Target, DUF6966 domain-containing protein from Pseudomonas: MTFDVENSRAIRDVASQMIILLIDGGAGEWGRTLVLQVRNLDSDPESVASNILSMYSGMGSLNDVVLSKDGKILKKENDNLDDLRERLYQLCL

Starting binder, a nanobody: EVQLVESGGGLVQTGDSLRLSCAASGSTSRIYYSAWFRQAPGKQRELVARVLRRGGTYYADFAKVRFTISRDTAKQTVYLQMSSLRPEDTAVYYCAVRRGGVFYWGQGTQVTVSS

Structure prediction before any mutation:
Amino acid sequence: MTFDVENSRAIRDVASQMIILLIDGGAGEWGRTLVLQVRNLDSDPESVASNILSMYSGMGSLNDVVLSKDGKILKKENDNLDDLRERLYQLCL
Amino acid sequence: EVQLVESGGGLVQTGDSLRLSCAASGSTSRIYYSAWFRQAPGKQRELVARVLRRGGTYYADFAKVRFTISRDTAKQTVYLQMSSLRPEDTAVYYCAVRRGGVFYWGQGTQVTVSS
């Protein structure tokens, strides 16, 4: 993937929305991991994209995260997370 | 809100091939991934393979060489192509999809592989 300013802005946008969902939905460690990656995006965008892609590897990865709160699965938020995590993957390819 | 119907199971001999089908209906547009699981008598249900909305696949070690998961989005159908079947592949095979963080399951289809 070739990186430019527009692509980095899109990654930041999508990741920022995901961070809110992840923290609010009981997956705060995943949210914190993305915060750290977004902080490095301006200085090293290709490494950030590669690191984000590695979060999708195998079972127990970002693909398997389910948002819940107070023992209840957050269906609408999970639908949104599903769309966002697919967009983030495509942006980092 | 997603309904799944498996088909294609049956009795086959060692070395045979078999294709399982899983037709999905209902609220299918936001399915994040589709999967096949299997459960042999006396064992826990285990993942065989999954395919993500974007087309990425994952296979259990026992399935990597011999099985292929695929999806026909126009038909809302997920397939499991099984080749070189062995008696240890005998199990009930279940289709599953995930949407909104919730798994939806089919009723299962029996695959029996005789020696």
């Amino acid at each position: 993937m070739t990186f430019d300013v527009e692509n980095s802005r899109a990654i930041r946008d999508v990741a920022s929305q995901m961070i809110i969902l992840l923290i609010d939905g009981g997956a705060g460690e995943w949210g914190r991991t993305l915060v750290l990656q977004v902080r490095n995006l301006d200085s090293d965008p290709e490494s950030v994209a590669s690191n984000i892609l590695s979060m999708y590897s195998g079972m127990g990865s970002l693909n398997d995260v389910v948002l819940s709160k107070d023992g209840k699965i957050l269906k609408k938020e999970n639908d949104n997370l599903d769309d966002l995590r697919e967009r983030l993957y495509q942006l980092c390819l | 809100e997603v309904q799944l119907v498996e088909s294609g199971g049956g009795l086959v001999q060692t070395g045979d091939s078999l294709r399982l089908s899983c037709a999905a209906s209902g609220s299918t547009s936001r399915i994040y991934y589709s999967a096949w699981f299997r459960q042999a008598p006396g064992k826990q249900r285990e993942l065989v393979a999954r395919v993500l909305r974007r087309g990425g696949t994952y296979y259990a070690d026992f399935a990597k060489v011999r099985f292929t998961i695929s999806r026909d989005t126009a038909k809302q159908t997920v397939y499991l192509q099984m080749s070189s079947l062995r008696p240890e592949d005998t199990a009930v095979y279940y289709c599953a999809v995930r949407r909104g963080g919730v798994f939806y399951w089919g009723q299962g289809t029996q695959v029996t592989v005789s020696s």

All structures and binding outcomes described here were generated by a structure prediction model; none was measured.

## Step 1

The first parent sequence was the starting nanobody, numbered sequentially along its chain. Two mutations were made in CDR1: tyrosine in place of Arg30 and aspartate in place of Tyr32. Arg30 had formed salt bridges with the target's Asp79 and Asp83, and its side chain also hydrogen-bonded to the backbone of Asp79 and to Asn80. Tyr32 had hydrogen-bonded to the target's Asn63 and packed against Asp82 and Arg85.

Predicted affinity was far lower, so the parent sequence stayed. The model gave no reliable placement for either new side chain. A likely factor is charge: the pair of mutations removed a positive group and added a negative one beside an acidic stretch of the target.

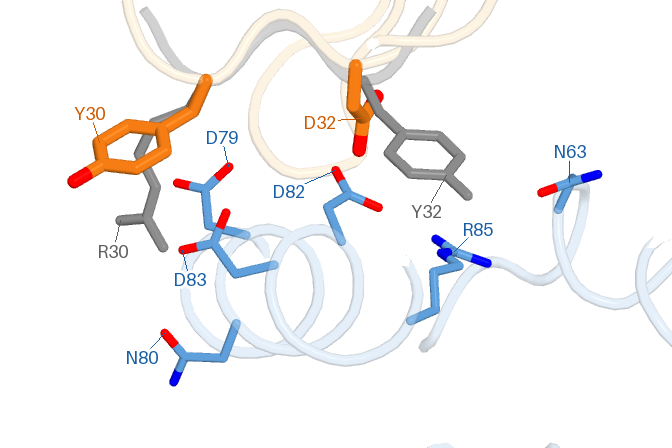
Tyrosine in place of Arg30 and aspartate in place of Tyr32, laid onto the earlier design's pose, with the old side chains gray, the new ones orange and target residues, including Asn63, Asp79, Asp83 and Arg85, blue. In every panel, a dashed line is a polar contact in that particular model; only those that persist from model to model count as bonds in the text.

## Step 2

Three mutations were combined: arginine in place of Tyr32, histidine in place of Tyr58 in CDR2, and phenylalanine in place of Gly100 in CDR3. Tyr32 had the contacts described above. Tyr58 had packed against the target's Gly58 and Met59, while the backbone of Gly100 had hydrogen-bonded to Asp79.

This set also came out with far lower predicted affinity and was dropped. No trustworthy pose emerged, so the new contacts cannot be read and the loss cannot be assigned to one residue. Phenylalanine is much bulkier than glycine, which may have been hard to fit at position 100.

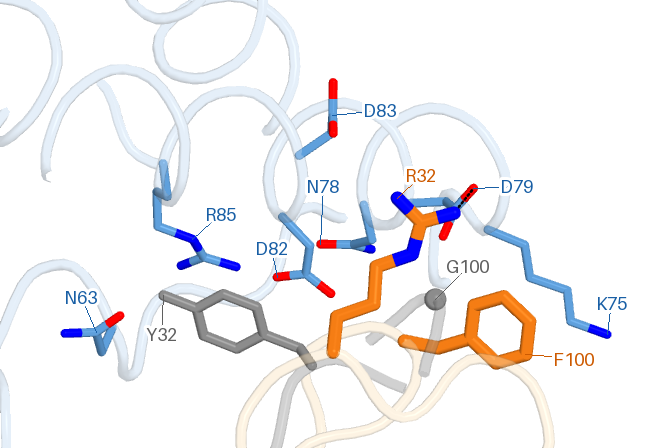
Arginine in place of Tyr32 and phenylalanine in place of Gly100, near target residues including Asn63, Lys75, Asp79 and Arg85.

## Step 3

Arginine in place of Tyr33, in CDR1, was paired with serine in place of Leu52, in CDR2. Tyr33 had only grazed the target's Asn63 and Asp64. Leu52 had packed against Asn63.

Predicted affinity fell by a large margin, and the parent sequence was kept. Neither new residue could be placed with confidence. Serine is smaller and more polar than leucine, so lost packing at position 52 may have contributed, though the arginine could equally be involved.

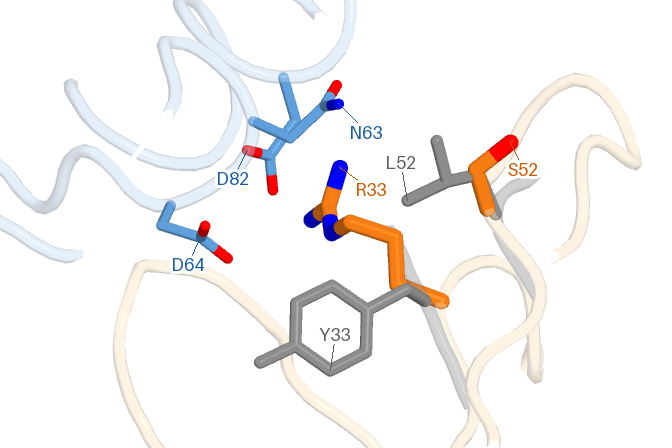
Arginine in place of Tyr33 and serine in place of Leu52, laid onto the earlier design's pose, near the target's Asn63, Asp64 and Asp82.

## Step 4

Here phenylalanine replaced both Arg30 and Leu52, and asparagine was put in place of Tyr58. The parent still had the charged contacts of Arg30 with Asp79 and Asp83, the packing of Leu52 on Asn63, and that of Tyr58 on Gly58 and Met59.

Predicted affinity was lower, though not drastically, and the mutations were not kept. Phe52 packed on the target's Asn63, Glu86 and Tyr89, and Asn58 packed on Tyr89 and hydrogen-bonded to it. Phe30, however, held no steady contact, and the salt bridge from the binder's Arg99 to Asp79 disappeared. The new packing probably did not make up for the lost charge pairing.

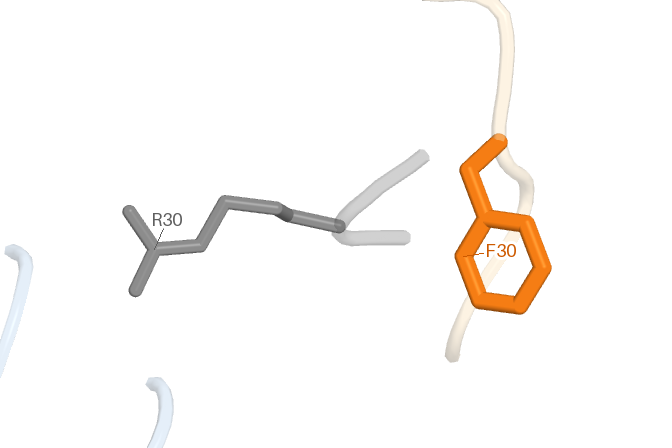
Phenylalanine in place of Arg30, with the old binder laid onto the new pose; no target residue is close enough to be drawn.

## Step 5

Glutamine in place of Tyr33 was tried with two CDR2 mutations, lysine in place of Arg50 and aspartate in place of Arg53. Tyr33 and Arg50 had made only marginal contact, Arg50 lying near the target's Gly58, Ser61 and Asn63. Arg53 had formed a salt bridge with Asp83.

The result was far lower predicted affinity, and the parent sequence remained in place. The model did not settle on a dependable arrangement. The plainest suspect is Asp53, whose negative charge would face the target's Asp83 where a positive one had been, but the three mutations were not separated.

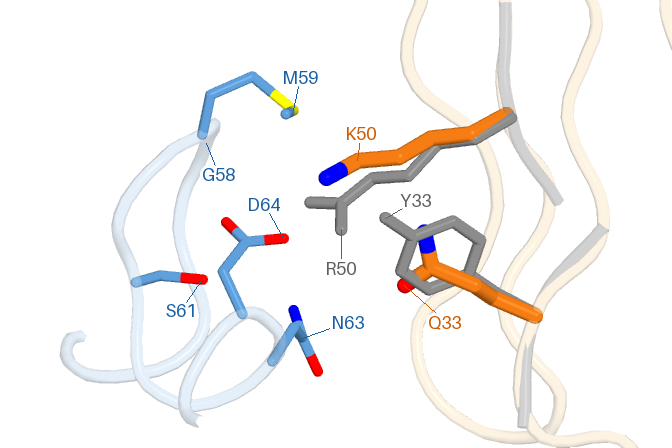
Lysine in place of Arg50 and glutamine in place of Tyr33, laid onto the earlier design's pose, near target residues including Gly58, Met59, Asn63 and Asp64.

## Step 6

Two mutations were made: phenylalanine in place of Tyr32 and serine in place of Gly100. Tyr32 had offered its hydrogen bond to Asn63 and packing on Asp82 and Arg85; Gly100 had offered only a backbone hydrogen bond to Asp79.

Predicted affinity was higher, and both mutations were carried into a new parent sequence. Phe32 packed on Asn63, Asp82, Arg85 and Glu86, while Ser100 packed on Lys75 and hydrogen-bonded to Asp79. These came at the expense of Arg30's hydrogen bond to Asn80 and Arg99's salt bridge with Asp79. Wider aromatic packing at position 32 may have helped, but the pair was tested only together.

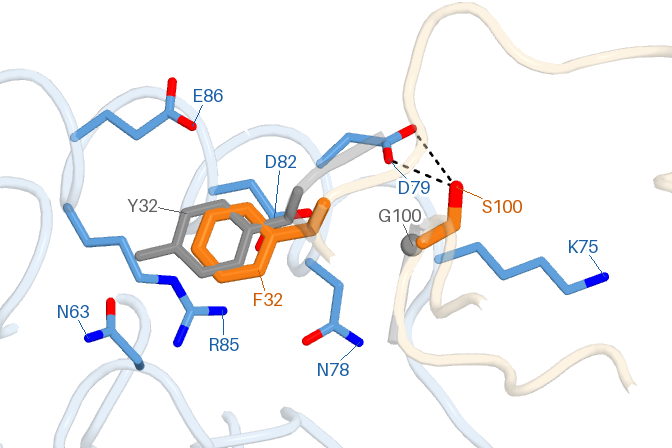
Phenylalanine in place of Tyr32 and serine in place of Gly100, near target residues including Asn63, Lys75, Asp79 and Arg85.

## Step 7

Asparagine in place of Arg30 was joined with serine in place of Leu52. In the parent sequence, Arg30 kept its salt bridges with the target's Asp79 and Asp83, and Leu52 still packed on Asn63.

Predicted affinity dropped steeply, and neither mutation was retained. Asn30 merely skimmed Asp79, Ser52 had no steady contact, and the binder's Arg50 no longer packed on Met59. Asparagine is polar but uncharged, so it cannot replace arginine's salt bridges, a plausible part of the loss.

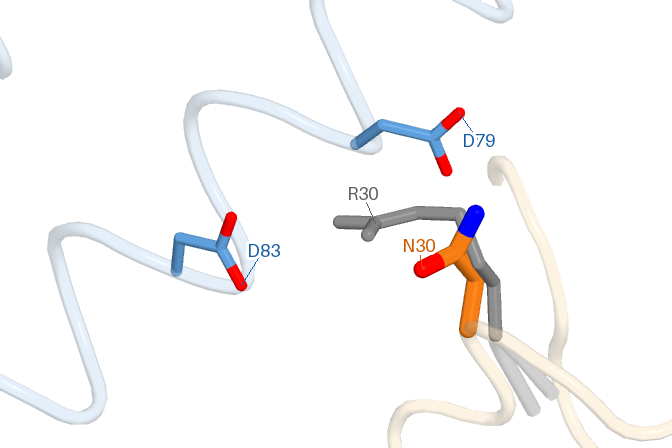
Asparagine in place of Arg30, near the target's Asp79 and Asp83.

## Step 8

Asparagine again took the place of Arg30, now with threonine in place of Leu52 and histidine in place of Ser100. Ser100 had been packing on Lys75 and hydrogen-bonding to Asp79; the other two residues had the same roles as in the previous step.

Once more predicted affinity was far lower, leaving the parent sequence unchanged. No new contact could be read reliably. The loss of arginine's charge fits this result too, although threonine and histidine may also have played a part.

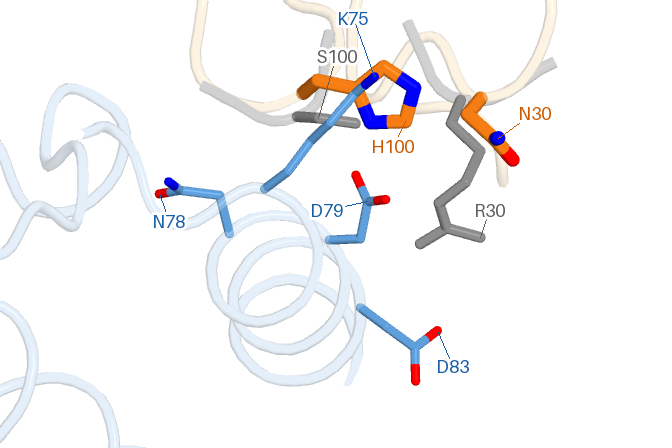
Histidine in place of Ser100 and asparagine in place of Arg30, near the target's Lys75, Asn78, Asp79 and Asp83.

## Step 9

Both mutations lay in CDR2: phenylalanine in place of Leu52 and glutamate in place of Tyr58. Leu52 had packed on the target's Asn63, and Tyr58 on Gly58 and Met59.

Predicted affinity rose, and the two mutations became part of the parent sequence. Phe52 stayed packed on Asn63, the side chain of Glu58 hydrogen-bonded to the backbone of the target's Gly58, and the binder's Tyr33 gained a hydrogen bond to Asp64. Some contacts went: Arg50 left Met59, and Arg98 lost its hydrogen bond to the backbone of Asn63 and its packing on Val66. The larger aromatic face of Phe52 may suit this spot, but its share of the gain is unknown.

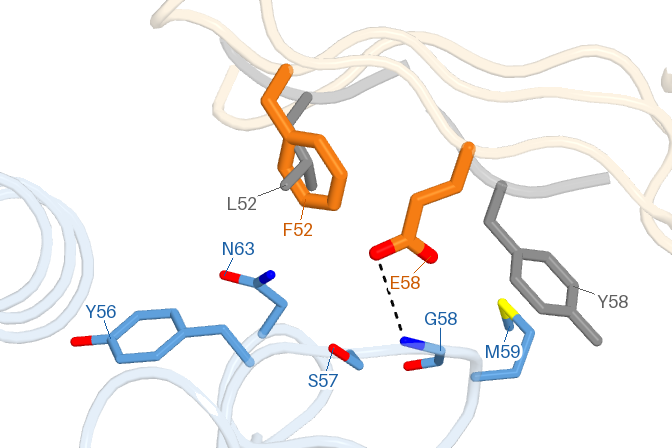
Glutamate in place of Tyr58 and phenylalanine in place of Leu52, near target residues including Gly58, Met59 and Asn63.

## Step 10

Methionine in place of Ser34, lysine in place of Arg99 and isoleucine in place of Val102 were tested together. Ser34 and Arg99 had no steady contact with the target in the parent sequence. Val102 packed on Ile73.

Predicted affinity was essentially unchanged, and the parent sequence was left as it was. Met34 and Lys99 still made no steady contact, while Ile102 packed on Lys75 as well as Ile73. The modest effect fits conservative mutations placed mostly away from the interface.

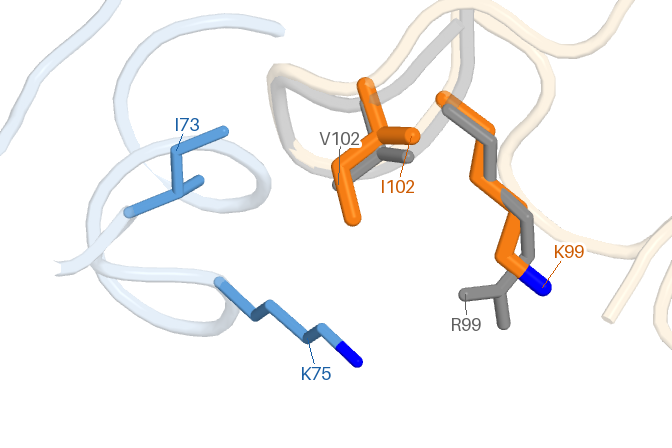
Isoleucine in place of Val102 and lysine in place of Arg99, near the target's Ile73 and Lys75.

## Step 11

Tyrosine replaced both Arg30 and Ser100, and serine was put in place of Phe32. Phe32 had been packing on Asn63, Asp82, Arg85 and Glu86, beside the charged contacts of Arg30 and the contacts of Ser100 with Lys75 and Asp79.

Predicted affinity was far lower, and all three mutations were discarded. The predicted pose was too uncertain to interpret. Serine has no aromatic ring to cover the surface Phe32 had covered, which may account for some of the loss.

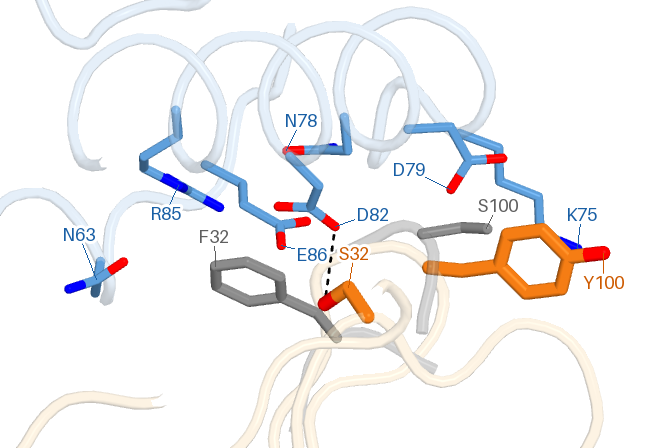
Tyrosine in place of Ser100 and serine in place of Phe32, near target residues including Asn63, Lys75, Asp79 and Arg85.

## Step 12

Asparagine in place of Arg30 was combined with alanine in place of Ser100 and alanine in place of Gly101. Besides the contacts already described for Arg30 and Ser100, Gly101 had lightly touched the target's Val66, Ile73 and Asn78.

The set gave far lower predicted affinity and went no further. Again, no placement was firm enough to show what the new residues did. Two polar or charged side chains had been cut back next to Asp79, a reasonable though unproven explanation.

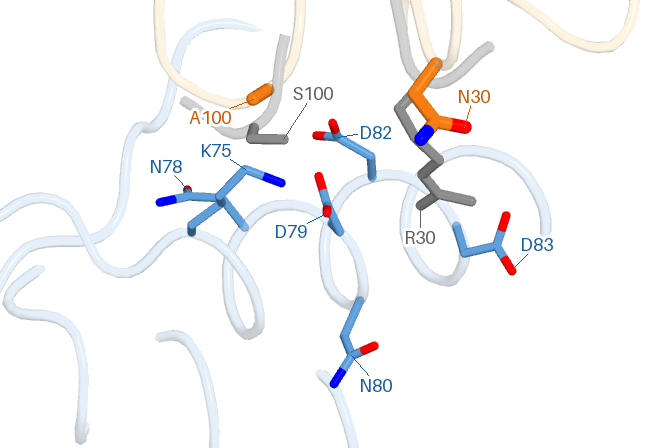
Alanine in place of Ser100 and asparagine in place of Arg30, near target residues including Lys75, Asp79 and Asp83.

## Step 13

Asparagine in place of Arg54, in CDR2, accompanied two CDR3 mutations: isoleucine in place of Val102 and leucine in place of Phe103. Arg54 had only brushed the target's Glu86 and Gln90, Val102 had packed on Ile73, and Phe103 had no steady contact.

Predicted affinity was higher, and all three mutations entered the parent sequence. Asn54 packed on Glu86 and hydrogen-bonded to it through its backbone; Ile102 packed on Ile73 and Lys75; Leu103 still stood clear of the target. Phe32 and Arg53 lost their packing on Glu86, and Tyr33 its hydrogen bond to Asp64. The shorter Asn54 may have allowed a closer approach to Glu86, but the mutations were not isolated.

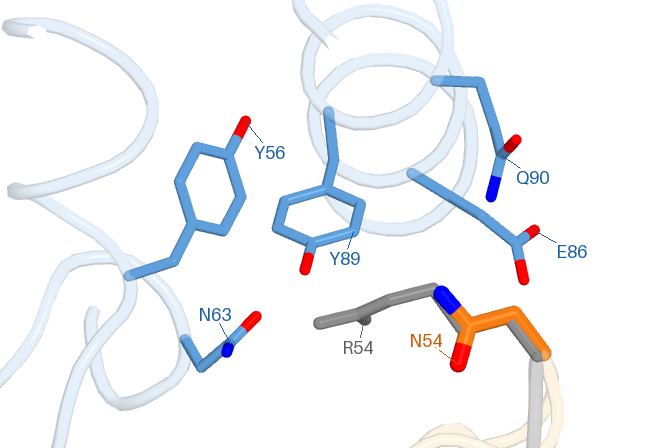
Asparagine in place of Arg54, near target residues including Asn63, Glu86, Tyr89 and Gln90.

## Step 14

Arginine in place of Ser100 was tried with glutamine in place of Ile102. Ser100 had its packing on Lys75 and hydrogen bond to Asp79, and Ile102 packed on Ile73 and Lys75.

Predicted affinity barely moved, so the parent sequence was retained. Arg100 formed a salt bridge with Asp79 and packed on it and on Lys75; Gln102 kept only the packing on Ile73. A gain in charge pairing may have been offset by weaker nonpolar contact.

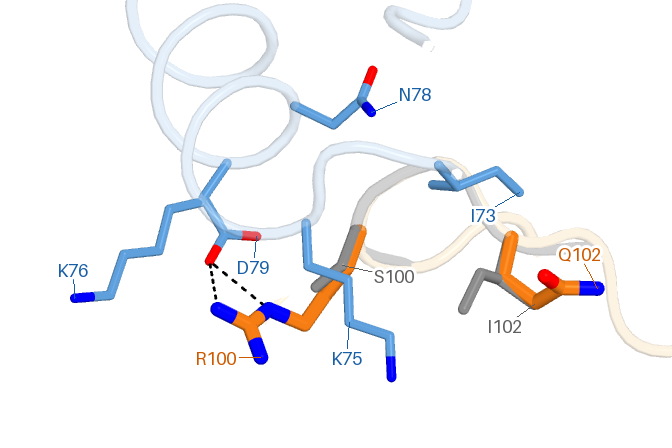
Arginine in place of Ser100 and glutamine in place of Ile102, near target residues including Ile73, Lys75 and Asp79.

## Step 15

The same two mutations, arginine in place of Ser100 and glutamine in place of Ile102, were now joined by leucine in place of Arg53. Arg53 had formed salt bridges with the target's Asp83 and Glu86, and its side chain had hydrogen-bonded to the backbone of Asp82.

Predicted affinity was far lower, and the parent sequence stood. Leu53 had no steady contact, and Asn54 lost its backbone hydrogen bond to Glu86. Arg100 kept its salt bridge, while Gln102 only grazed Ile73. Since the other two mutations had made little difference by themselves, the loss points to Leu53, which has no charge to pair with the acidic residues.

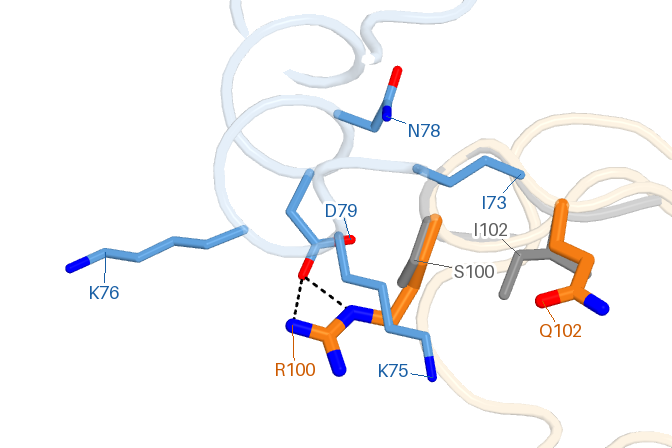
Arginine in place of Ser100 and glutamine in place of Ile102, near target residues including Ile73, Lys75 and Asp79.

## Step 16

Tyrosine in place of Arg53 was paired with asparagine in place of Ser100. The parent residues had the contacts just described: Arg53 with Asp82, Asp83 and Glu86, and Ser100 with Lys75 and Asp79.

Predicted affinity was again far lower, and the mutations were set aside. The model offered no secure position for either residue. Tyrosine, like leucine, cannot form arginine's salt bridges, which may explain much of the fall.

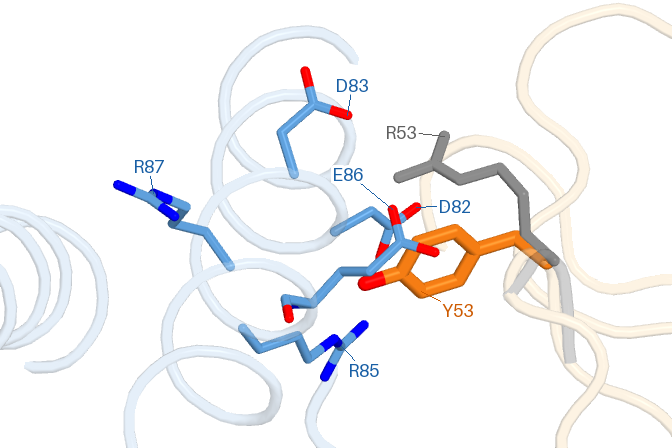
Tyrosine in place of Arg53, laid onto the earlier design's pose, near target residues including Asp82, Asp83 and Glu86.

## Step 17

Tyrosine in place of Arg30 was combined with glycine in place of Ser100. At stake were the salt bridges of Arg30 with Asp79 and Asp83, its hydrogen bond to the backbone of Asp79, and the side-chain presence of Ser100 beside Lys75.

Predicted affinity was far lower, and the parent sequence was kept. Tyr30 still packed on Asp79, and the backbone of Gly100 hydrogen-bonded to the same residue. Contact therefore remained, but without arginine's positive charge, the likeliest cause of the loss.

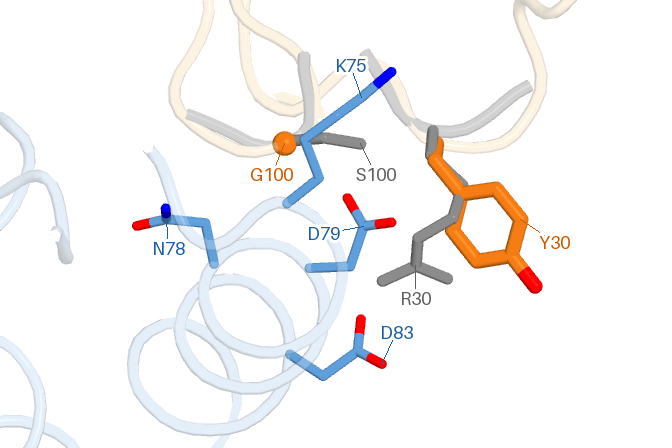
Glycine in place of Ser100 and tyrosine in place of Arg30, near the target's Lys75, Asn78, Asp79 and Asp83.

## Step 18

Glycine in place of Arg30 was tested with leucine in place of Phe52. Arg30 had its usual charged contacts, and Phe52 packed on the target's Asn63.

Predicted affinity was lower, a plain loss rather than a large one, and neither mutation was adopted. Gly30 only skimmed Asp82. Leu52 still packed on Asn63, and Arg98 regained packing on Val66, but the binder's Arg50 and Glu58 both lost hydrogen bonds to the backbone of the target's Gly58. The missing side chain at position 30 probably mattered, though Leu52 cannot be excluded.

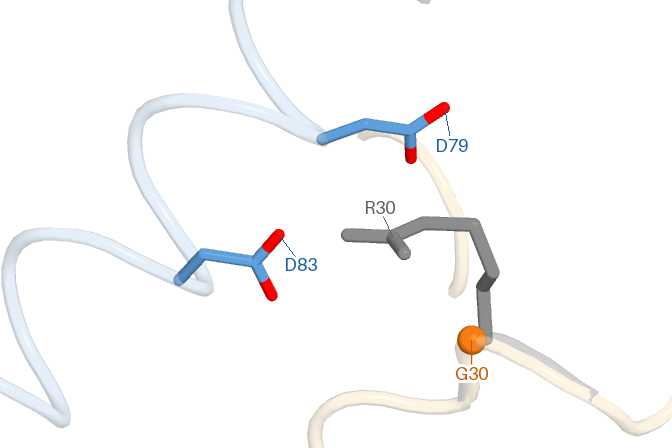
Glycine in place of Arg30, near the target's Asp79 and Asp83.

## Step 19

The last pair was glutamine in place of Phe32 and arginine in place of Tyr33. Phe32 had packed on Asn63, Asp82 and Arg85, while Tyr33 had made only slight contact with Asn63 and Asp64.

Predicted affinity was far lower, and the parent sequence was left intact. Gln32 hydrogen-bonded to Asn63, including its backbone, and packed on Asp82, but no longer on Arg85. Arg33 had no steady contact. Asn54 shifted its packing from Glu86 to Tyr89, and Arg98 packed on Val66. The added hydrogen bonds apparently did not replace the aromatic packing of Phe32.

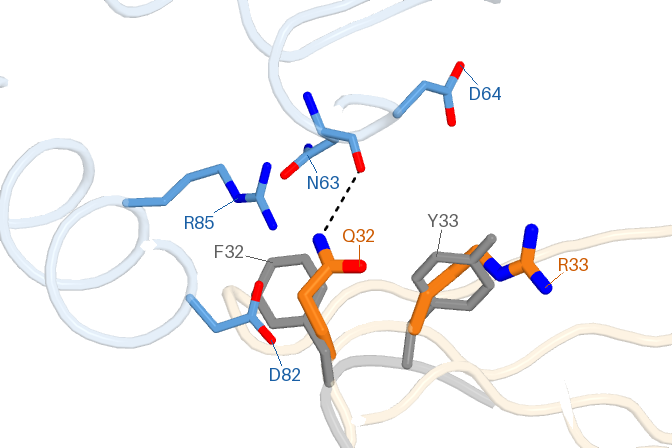
Glutamine in place of Phe32 and arginine in place of Tyr33, near the target's Asn63, Asp64, Asp82 and Arg85.

## The best design

The best design was the parent sequence set at step 13. Its predicted affinity was far higher than that of the starting nanobody, and its predicted interface was confident.

Final binder: EVQLVESGGGLVQTGDSLRLSCAASGSTSRIFYSAWFRQAPGKQRELVARVFRNGGTEYADFAKVRFTISRDTAKQTVYLQMSSLRPEDTAVYYCAVRRSGILYWGQGTQVTVSS

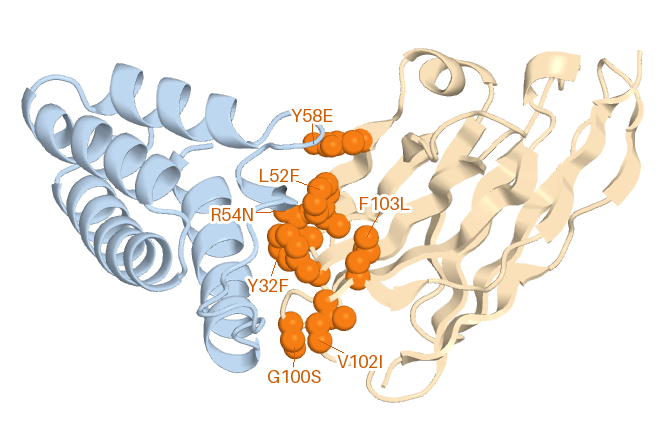
The whole final complex, with the target pale blue, the binder pale orange, and the side chains that differ from the start shown as orange spheres.

## What this target wants from a binder

The predictions favor positive charge facing the target's acidic stretch, Asp79 to Glu86. Arg30 and Arg53 carried this role. Tyrosine, phenylalanine, asparagine and glycine at position 30 all appeared in sets with lower predicted affinity, as did aspartate, leucine and tyrosine at position 53. The evidence is clearest for leucine at 53; the other replacements were never tested free of companions.

Around Asn63, the predictions favor aromatic packing. Phenylalanine at 32 arrived with a gain, whereas aspartate, arginine, serine and glutamine there all came with large losses. Position 52 seems to need a nonpolar side chain: phenylalanine arrived with one gain, though it was also in one losing set, and serine and threonine appeared only in losing ones.

At the edges, Glu58 reached the backbone of the target's Gly58, and Asn54 met Glu86; each came in with a gain shared with other mutations. Position 100 accepted serine or arginine near Asp79, while phenylalanine, tyrosine and histidine occurred only in sets that lost badly. Position 102 favored isoleucine or valine against Ile73, but tolerated glutamine alongside Arg100.

What to avoid, on these predictions, is giving up the arginines at 30 and 53, placing a negative charge at 53, or trading the packing at 32 and 52 for small or polar side chains.